The binder covers a patch of strands and loops on a SnoaL-like domain, where a tryptophan, a methionine and an alanine offer nonpolar surface among several aspartates. It is a minibinder of 87 residues, and it meets this patch with its third and fourth helices and the loop leading into helix 3.

Target sequence: MKTRAEELTNPAVQAVVAAMRDGNREAFFAAFAPSAELTDDGHPQPLEQWADREIFQAHGHLDVEREDNNGLELVGPFHSDQWDMKTMWRFRVINGRVQRLDVSAL

Starting binder sequence: NRRGGGRELTPEEKRAVEEVRRFIRKYLKRPELLEALDPNDPDAVRARKYIRQWRGLSPEEKAKYAMKQMKFFKDFAPKVRRALRRQ

This is the structural model for those sequences.
């Protein structure tokens, strides 16, 4: 059963998921703190370059199947022009902005 | 056009699947080749994901993604070779 972005518990997380669905680069980065960190399978990546490559150039978006930990952990398939994969997304949100995002292929 | 991926692959798709399978087997058999690259290199991260997910793909999914990923692995192999020369 899929969870729509509008139904997600955490507003910052909701903004990220919606921005990916909408292809909205400005809205996506607005959800993050200026110094936000990103890892991909545990490997630090520059957030802007990662998002442009994986989301905005490859048209990636997340279908949320489950949220846990008060909406800070999402599980579901990530779909893009390259391929589909089941993923886990872990957010740390401080003062309404994402400070850290850990994305893992499952 | 069948659900569940039962269609016959074109000759081009069969070739792409075999070429990508060969690249993936290479890195499964010799994981030290991937270790020549910076573990944070986005291409190394991507290669590890493809290798991990490949076995679970249906034949139709393998064909679809092999057609997309052949260039990635073709460009990836010389990148690994250059990294190995620096060792």
């Amino acid at each position: 059963m899929k969870t729509r972005a509008e139904e997600l518990t955490n507003p910052a997380v909701q903004a990220v998921v919606a921005a990916m669905r909408d292809g909205n680069r400005e809205a996506f980065f607005a959800a993050f703190a200026p110094s936000a960190e990103l890892t991909d399978d545990g490997h630090p990546q520059p957030l802007e370059q990662w998002a442009d490559r994986e989301i905005f150039q490859a048209h990636g978006h997340l279908d949320v199947e489950r949220e846990d930990n008060n909406g800070l952990e999402l599980v579901g398939p990530f779909h893009s022009d390259q391929w589909d994969m089941k993923t886990m997304w872990r957010f740390r949100v401080i003062n309404g902005r994402v400070q850290r995002l850990d994305v893992s292929a499952l | 056009n069948r659900r569940g991926g039962g269609r016959e692959l074109t000759p081009e798709e069969k070739r792409a699947v075999e070429e990508v399978r060969r690249f993936i087997r290479k890195y499964l058999k010799r994981p030290e080749l991937l270790e020549a690259l910076d573990p944070n290199d986005p291409d190394a991260v991507r290669a590890r994901k493809y290798i991990r997910q490949w076995r679970g793909l249906s034949p139709e999914e393998k064909a679809k993604y092999a057609m997309k990923q052949m260039k990635f692995f073709k460009d990836f192999a010389p990148k690994v070779r250059r990294a190995l020369r620096r060792q």

All structures here are predicted, and every binding outcome is computed from them rather than measured. Each candidate is compared with the parent sequence, meaning the best design up to that point.

## Candidate 1: N40S

N40S is likely a setback. In the parent sequence, the binder's loop residue Asn40 hydrogen-bonds to target His43 and, through its backbone, to target Gln45. Serine is also polar but shorter, so it may not reach the histidine. The variant cannot be placed reliably on the target, which leaves that explanation untested.

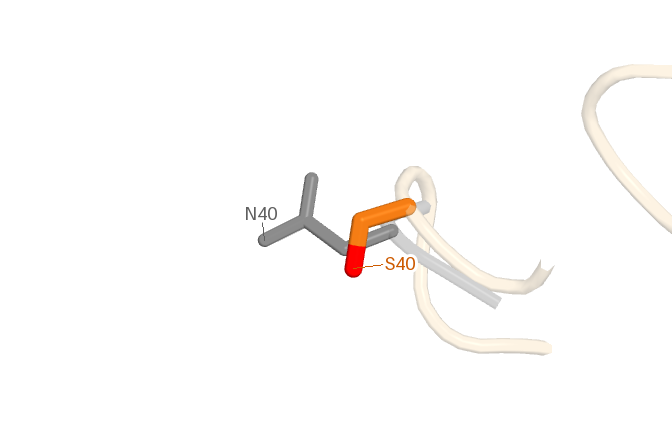
N40S, with the old binder laid onto the new pose, the old side chain gray and the new one orange; target residues, otherwise blue, are too distant to draw. Dashes in these pictures mark polar contacts in a single prediction; the description keeps to bonds found in a majority of the models.

## Candidate 2: R46K

It seems that R46K, placed in the parent sequence, is very unfavorable to predicted binding. Binder Arg46, on helix 3, forms a salt bridge with target Glu54 and a hydrogen bond to target Gln82, despite lying near the target's positive Arg53. Lysine keeps the charge, so arginine's reach or branched hydrogen-bonding group may be what matters, although the new pose is too uncertain to confirm this.

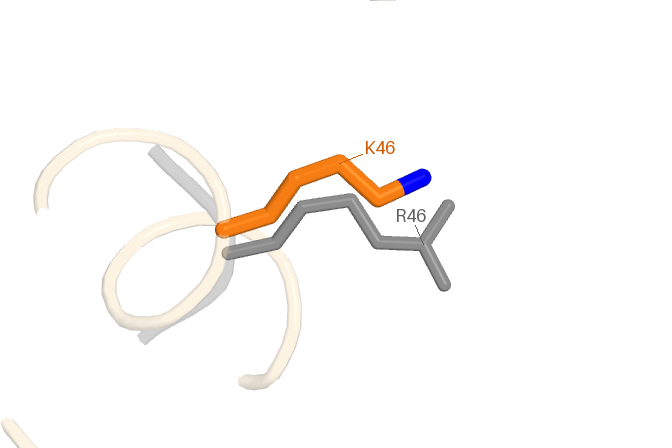
R46K, with the old binder overlaid on the new pose and no target residue near enough to draw.

## Candidate 3: R52E/K68D

With R52E/K68D, binding is expected to fall far below that of the parent sequence. Binder Arg52 pairs with target Asp41 and hydrogen-bonds to the backbone of target Ala105. On helix 4, binder Lys68 bonds to the backbone of target Asp81 and rests against target Gln82. Both edits put negative charge near an aspartate, making repulsion plausible, but no dependable pose emerges and neither edit can be blamed alone.

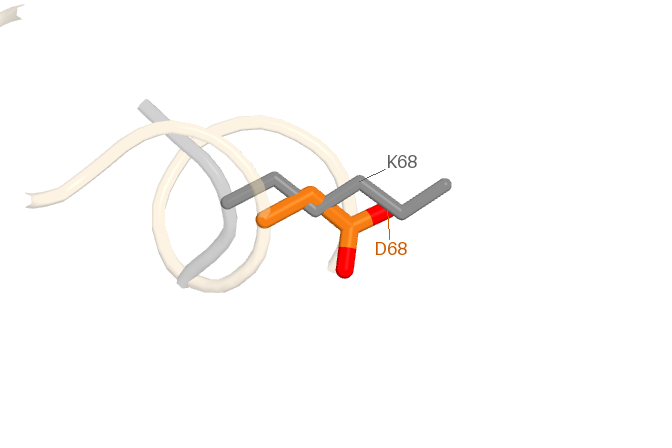
K68D, with the old binder overlaid on the new pose and no target residue in drawing range.

## Candidate 4: K49R

Owing to K49R, the complex is predicted to strengthen greatly. Binder Lys49, on helix 3, forms a salt bridge with target Asp40 and lies against target Asp41, Trp83, Met85 and Ala105. Arginine bridges to both aspartates while staying against the methionine and alanine, probably because its broad guanidinium group can span neighboring carboxylates. The gain comes even though binder Arg52 loses its hydrogen bond to target Ala105. K49R is carried forward.

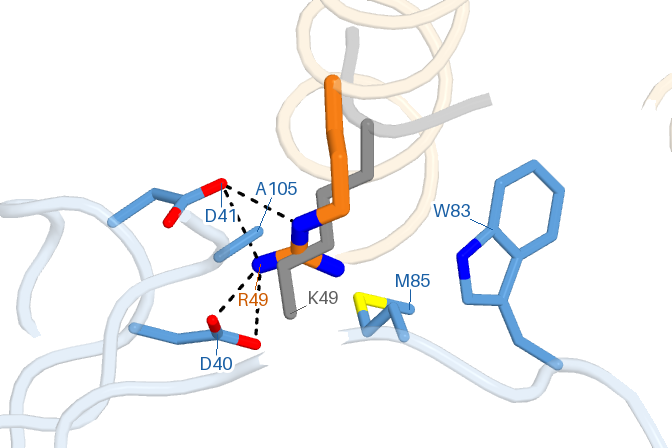
K49R beside target Asp40, Asp41, Trp83, Met85 and Ala105.

## Candidate 5: R52Y

Relative to the parent sequence, R52Y sharply weakens the modelled association. The edit removes the charge that binder Arg52 uses in its salt bridge with target Asp41, and the binder's position becomes uncertain. The acidic patch may need this positive partner even with binder Arg49 present.

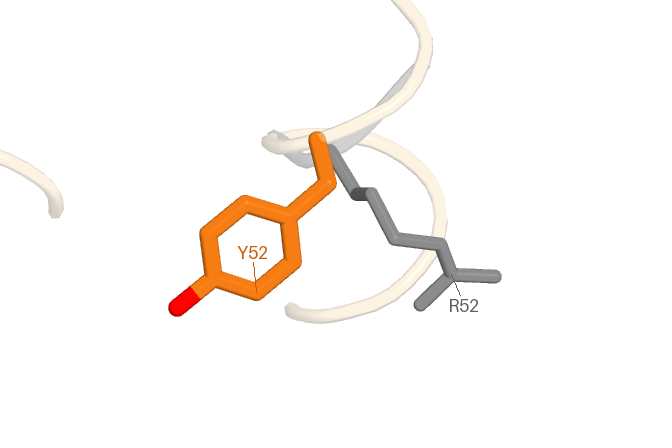
R52Y, with the old binder superimposed on the new pose and no target residue close enough to show.

## Candidate 6: Q53M/Q69Y

Q53M/Q69Y is likely a major setback. Binder Gln53 only grazes target Ala105 and Leu106, whereas binder Gln69 hydrogen-bonds to the backbone of target Gln82 and lies against target Trp83. A bulky tyrosine could disrupt that fit. Without a trustworthy pose or separate tests, however, the effects of the two edits cannot be told apart.

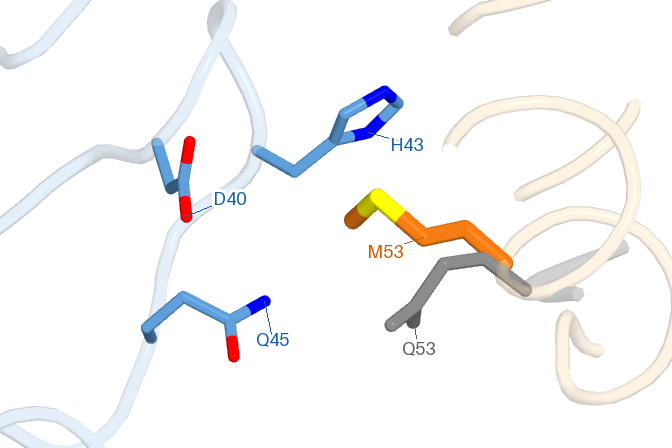
Q53M, with the old binder laid onto the new pose, near target Asp40, His43 and Gln45.

## Candidate 7: Q53L

Placed in the parent sequence, Q53L appears favorable to predicted binding. Where binder Gln53 merely brushes the target, leucine settles against target Met85, and this nonpolar pairing plausibly explains the gain. Elsewhere, binder Arg52 regains its bond to the backbone of target Ala105, while binder Asn40 loses its bond to target His43. Q53L joins K49R in the parent sequence.

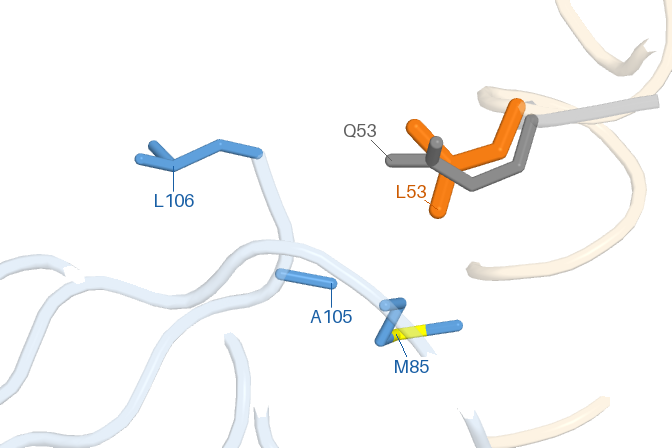
Q53L beside target Met85, Ala105 and Leu106.

## Candidate 8: R46L

Once R46L is introduced, binding is expected to decrease. In this parent sequence, binder Arg46 hydrogen-bonds to target Gln82 and leans on target Trp83. Leucine keeps the tryptophan contact and removes the like charge near target Arg53, but cannot make the hydrogen bond. Arginine's polar end seems to be worth more than any repulsion it causes.

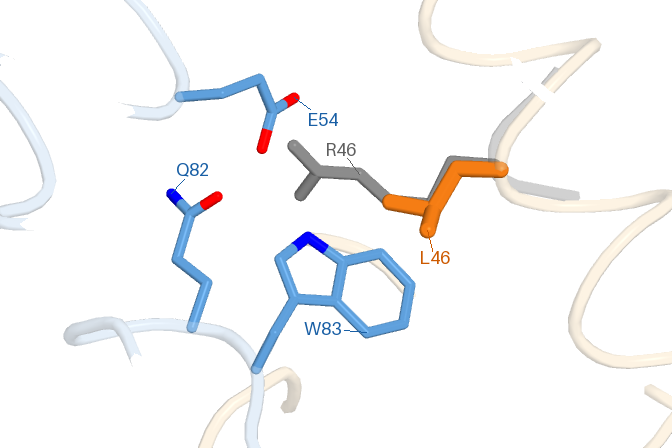
R46L beside target Glu54, Gln82 and Trp83.

## Candidate 9: L53Y

With L53Y, the modelled complex weakens greatly. Binder Leu53 sits against target Met85, but tyrosine gives up that contact and only skims target Leu106. The larger, rigid ring probably cannot occupy the space that suits leucine.

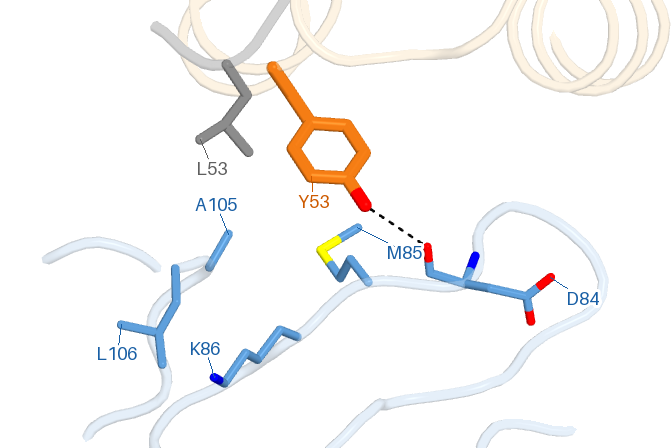
L53Y among target Asp84, Met85, Lys86, Ala105 and Leu106.

## Candidate 10: Y50F/K68G

Compared with the parent sequence, Y50F/K68G weakens the predicted association. Binder Phe50 contacts target Trp83 as the tyrosine does, but binder Gly68 loses the lysine's hydrogen bond and packing with target Asp81. Binder Arg46 also loses its bond to target Gln82, while binder Asn40 recovers its bond to target His43. The contacts cast suspicion on the glycine, which also tends to destabilize helices, but this pair does not isolate it.

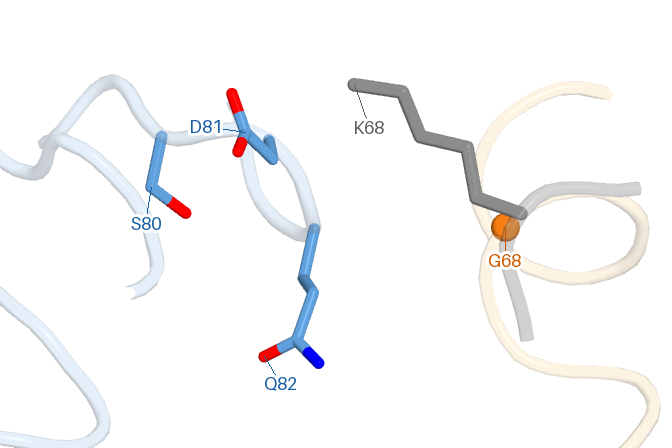
K68G beside target Ser80, Asp81 and Gln82.

## Candidate 11: K68M

K68M is likely a step backward. Methionine at binder position 68 lies against target Gln82 and Trp83, but the lysine's hydrogen bond to the backbone of target Asp81 is gone. Along this polar, acidic loop, nonpolar contact apparently cannot replace a positively charged hydrogen-bond donor.

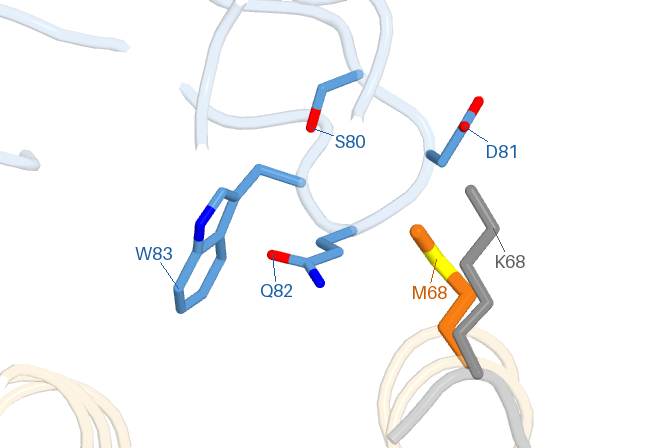
K68M beside target Ser80, Asp81, Gln82 and Trp83.

## Candidate 12: N40Y

It seems that N40Y, in the parent sequence, is highly unfavorable to computed binding. The binder's new tyrosine lies along target Pro44, Gln45 and Pro46, but its backbone no longer hydrogen-bonds to Gln45. Neighboring binder Pro39 also loses its backbone bond to target His43. Accommodating the ring may pull the two loops out of alignment.

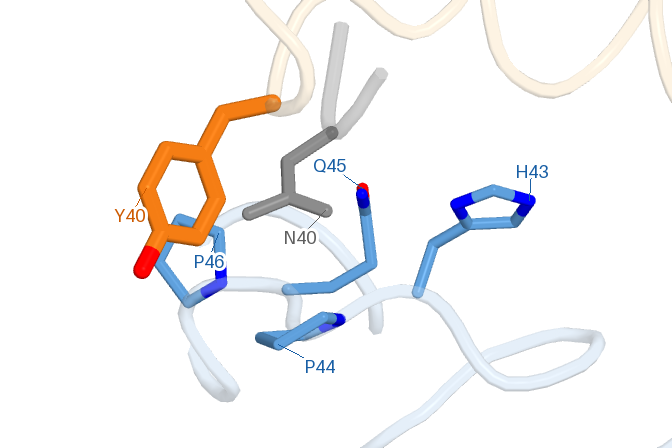
N40Y beside target His43, Pro44, Gln45 and Pro46.

## Candidate 13: Y65L/Q69R

For Y65L/Q69R, binding is expected to drop steeply relative to the parent sequence. Binder Tyr65 rests on target Trp83 and hydrogen-bonds to the backbone of target Asp84, while binder Gln69 bonds to the backbone of target Gln82. Leucine lacks the ring and hydroxyl, and arginine is longer than glutamine. Either change could loosen helix 4 from the target, but the modelled placement is too doubtful to say which.

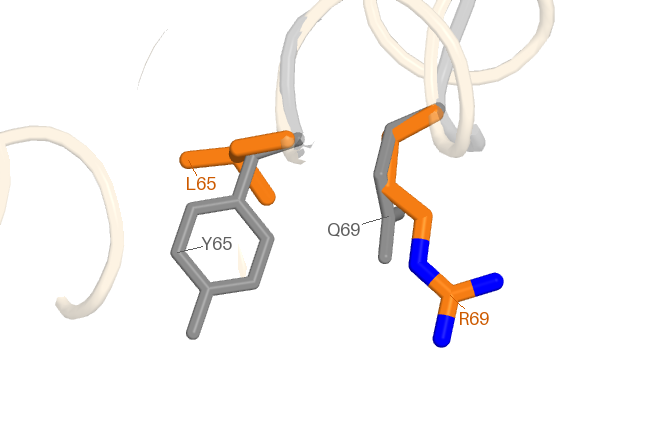
Y65L/Q69R, with the old binder overlaid on the new pose and no target residue near enough to appear.

## Candidate 14: R49Y

Owing to R49Y, the complex is predicted to become much weaker. Binder Arg49 bridges target Asp40 and Asp41 and contacts target Trp83, Met85 and Ala105. The variant has no well-defined pose, but a neutral ring cannot form those salt bridges, which is a likely cause.

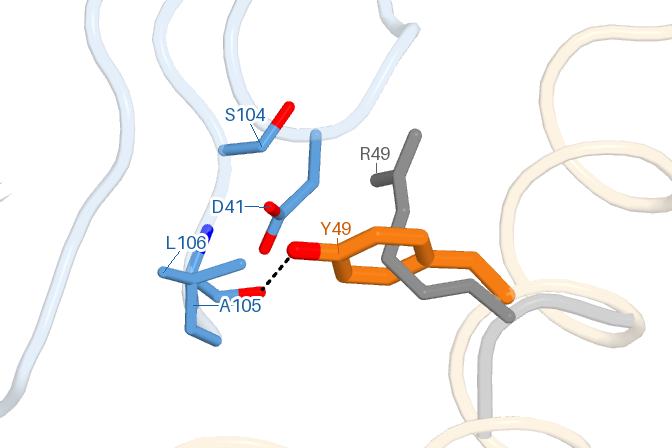
R49Y, with the old binder laid onto the new pose, near target Asp41, Ser104, Ala105 and Leu106.

## Candidate 15: R46L/R49K

Relative to the parent sequence, R46L/R49K greatly weakens the computed association. Binder Leu46 again keeps contact with target Trp83 and loses the bond to target Gln82. Binder Lys49 reaches both target Asp40 and Asp41 here, yet lacks arginine's contacts with target Met85 and Ala105. The earlier single edits suggest that both changes contribute, and arginine's advantage at position 49 may lie in making salt bridges and packing at once.

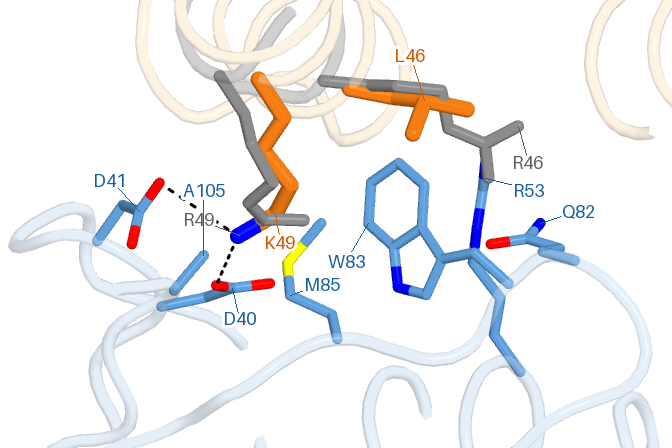
R46L/R49K among target Asp40, Asp41, Arg53, Gln82, Trp83, Met85 and Ala105.

## Candidate 16: R25E/Y50A

R25E/Y50A is likely an improvement. Binder position 25, on helix 1, has no lasting target contact before or after, and binder Ala50 retains little of the tyrosine's contact with target Trp83, so the direct contacts do not explain the gain.

Elsewhere, binder Lys68 gains a salt bridge with target Asp84, and binder Asn40 bonds to target His43 again. Binder Arg46 trades its hydrogen bond to target Gln82 for packing, and binder Tyr65 loses its bond to the backbone of target Asp84. A smaller side chain may let the helices settle differently, but neither edit can be credited alone. Both are carried forward.

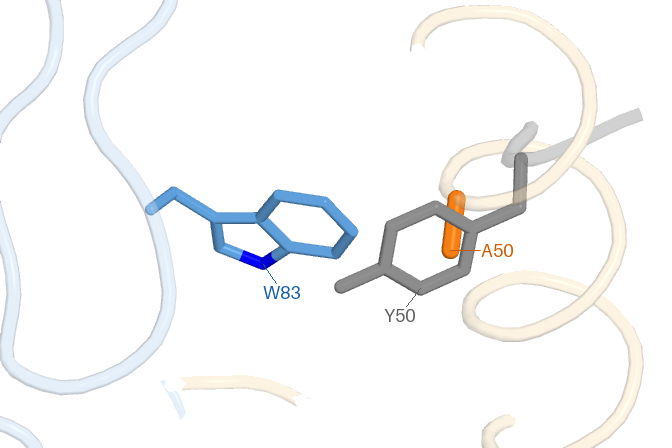
Y50A beside target Trp83.

## What the target wants

The best design of the series carries R25E/K49R/Y50A/Q53L. It is predicted to bind far better than the starting sequence, with a confidently modelled interface.

Final binder sequence: NRRGGGRELTPEEKRAVEEVRRFIEKYLKRPELLEALDPNDPDAVRARRAIRLWRGLSPEEKAKYAMKQMKFFKDFAPKVRRALRRQ

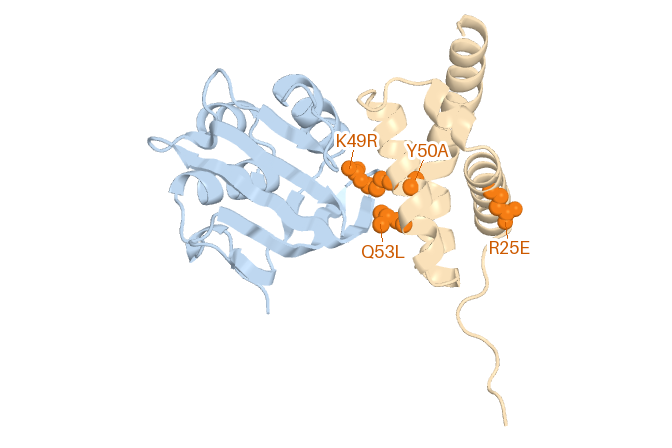
The whole final complex, with the target pale blue, the binder pale orange and side chains that differ from the start as orange spheres.

On binder helix 3, the predictions favor Arg49 and Arg52 facing the target's acidic Asp40 and Asp41, Arg46 against target Gln82 and Trp83, and a medium-sized nonpolar side chain, Leu53, against target Met85. Binder position 50 can be small, at least alongside R25E.

On binder helix 4, they favor a positive hydrogen-bond donor, Lys68, which in the final model bonds to the backbone of target Ser80 and, like binder Lys64, pairs with target Asp84. They also favor keeping binder Tyr65 on target Trp83 and binder Gln69 at the backbone of target Gln82, although neither is tested alone. In the binder's loop, they favor the compact, polar Asn40, which with Pro39 supplies hydrogen bonds along target His43 and Gln45.

The predictions disfavor tyrosine at binder positions 40, 49, 52 and 53, serine at 40, and loss of the positive side chains facing the target's aspartates. Charge alone is not enough, however, since at binder positions 46 and 49 they clearly prefer arginine to lysine.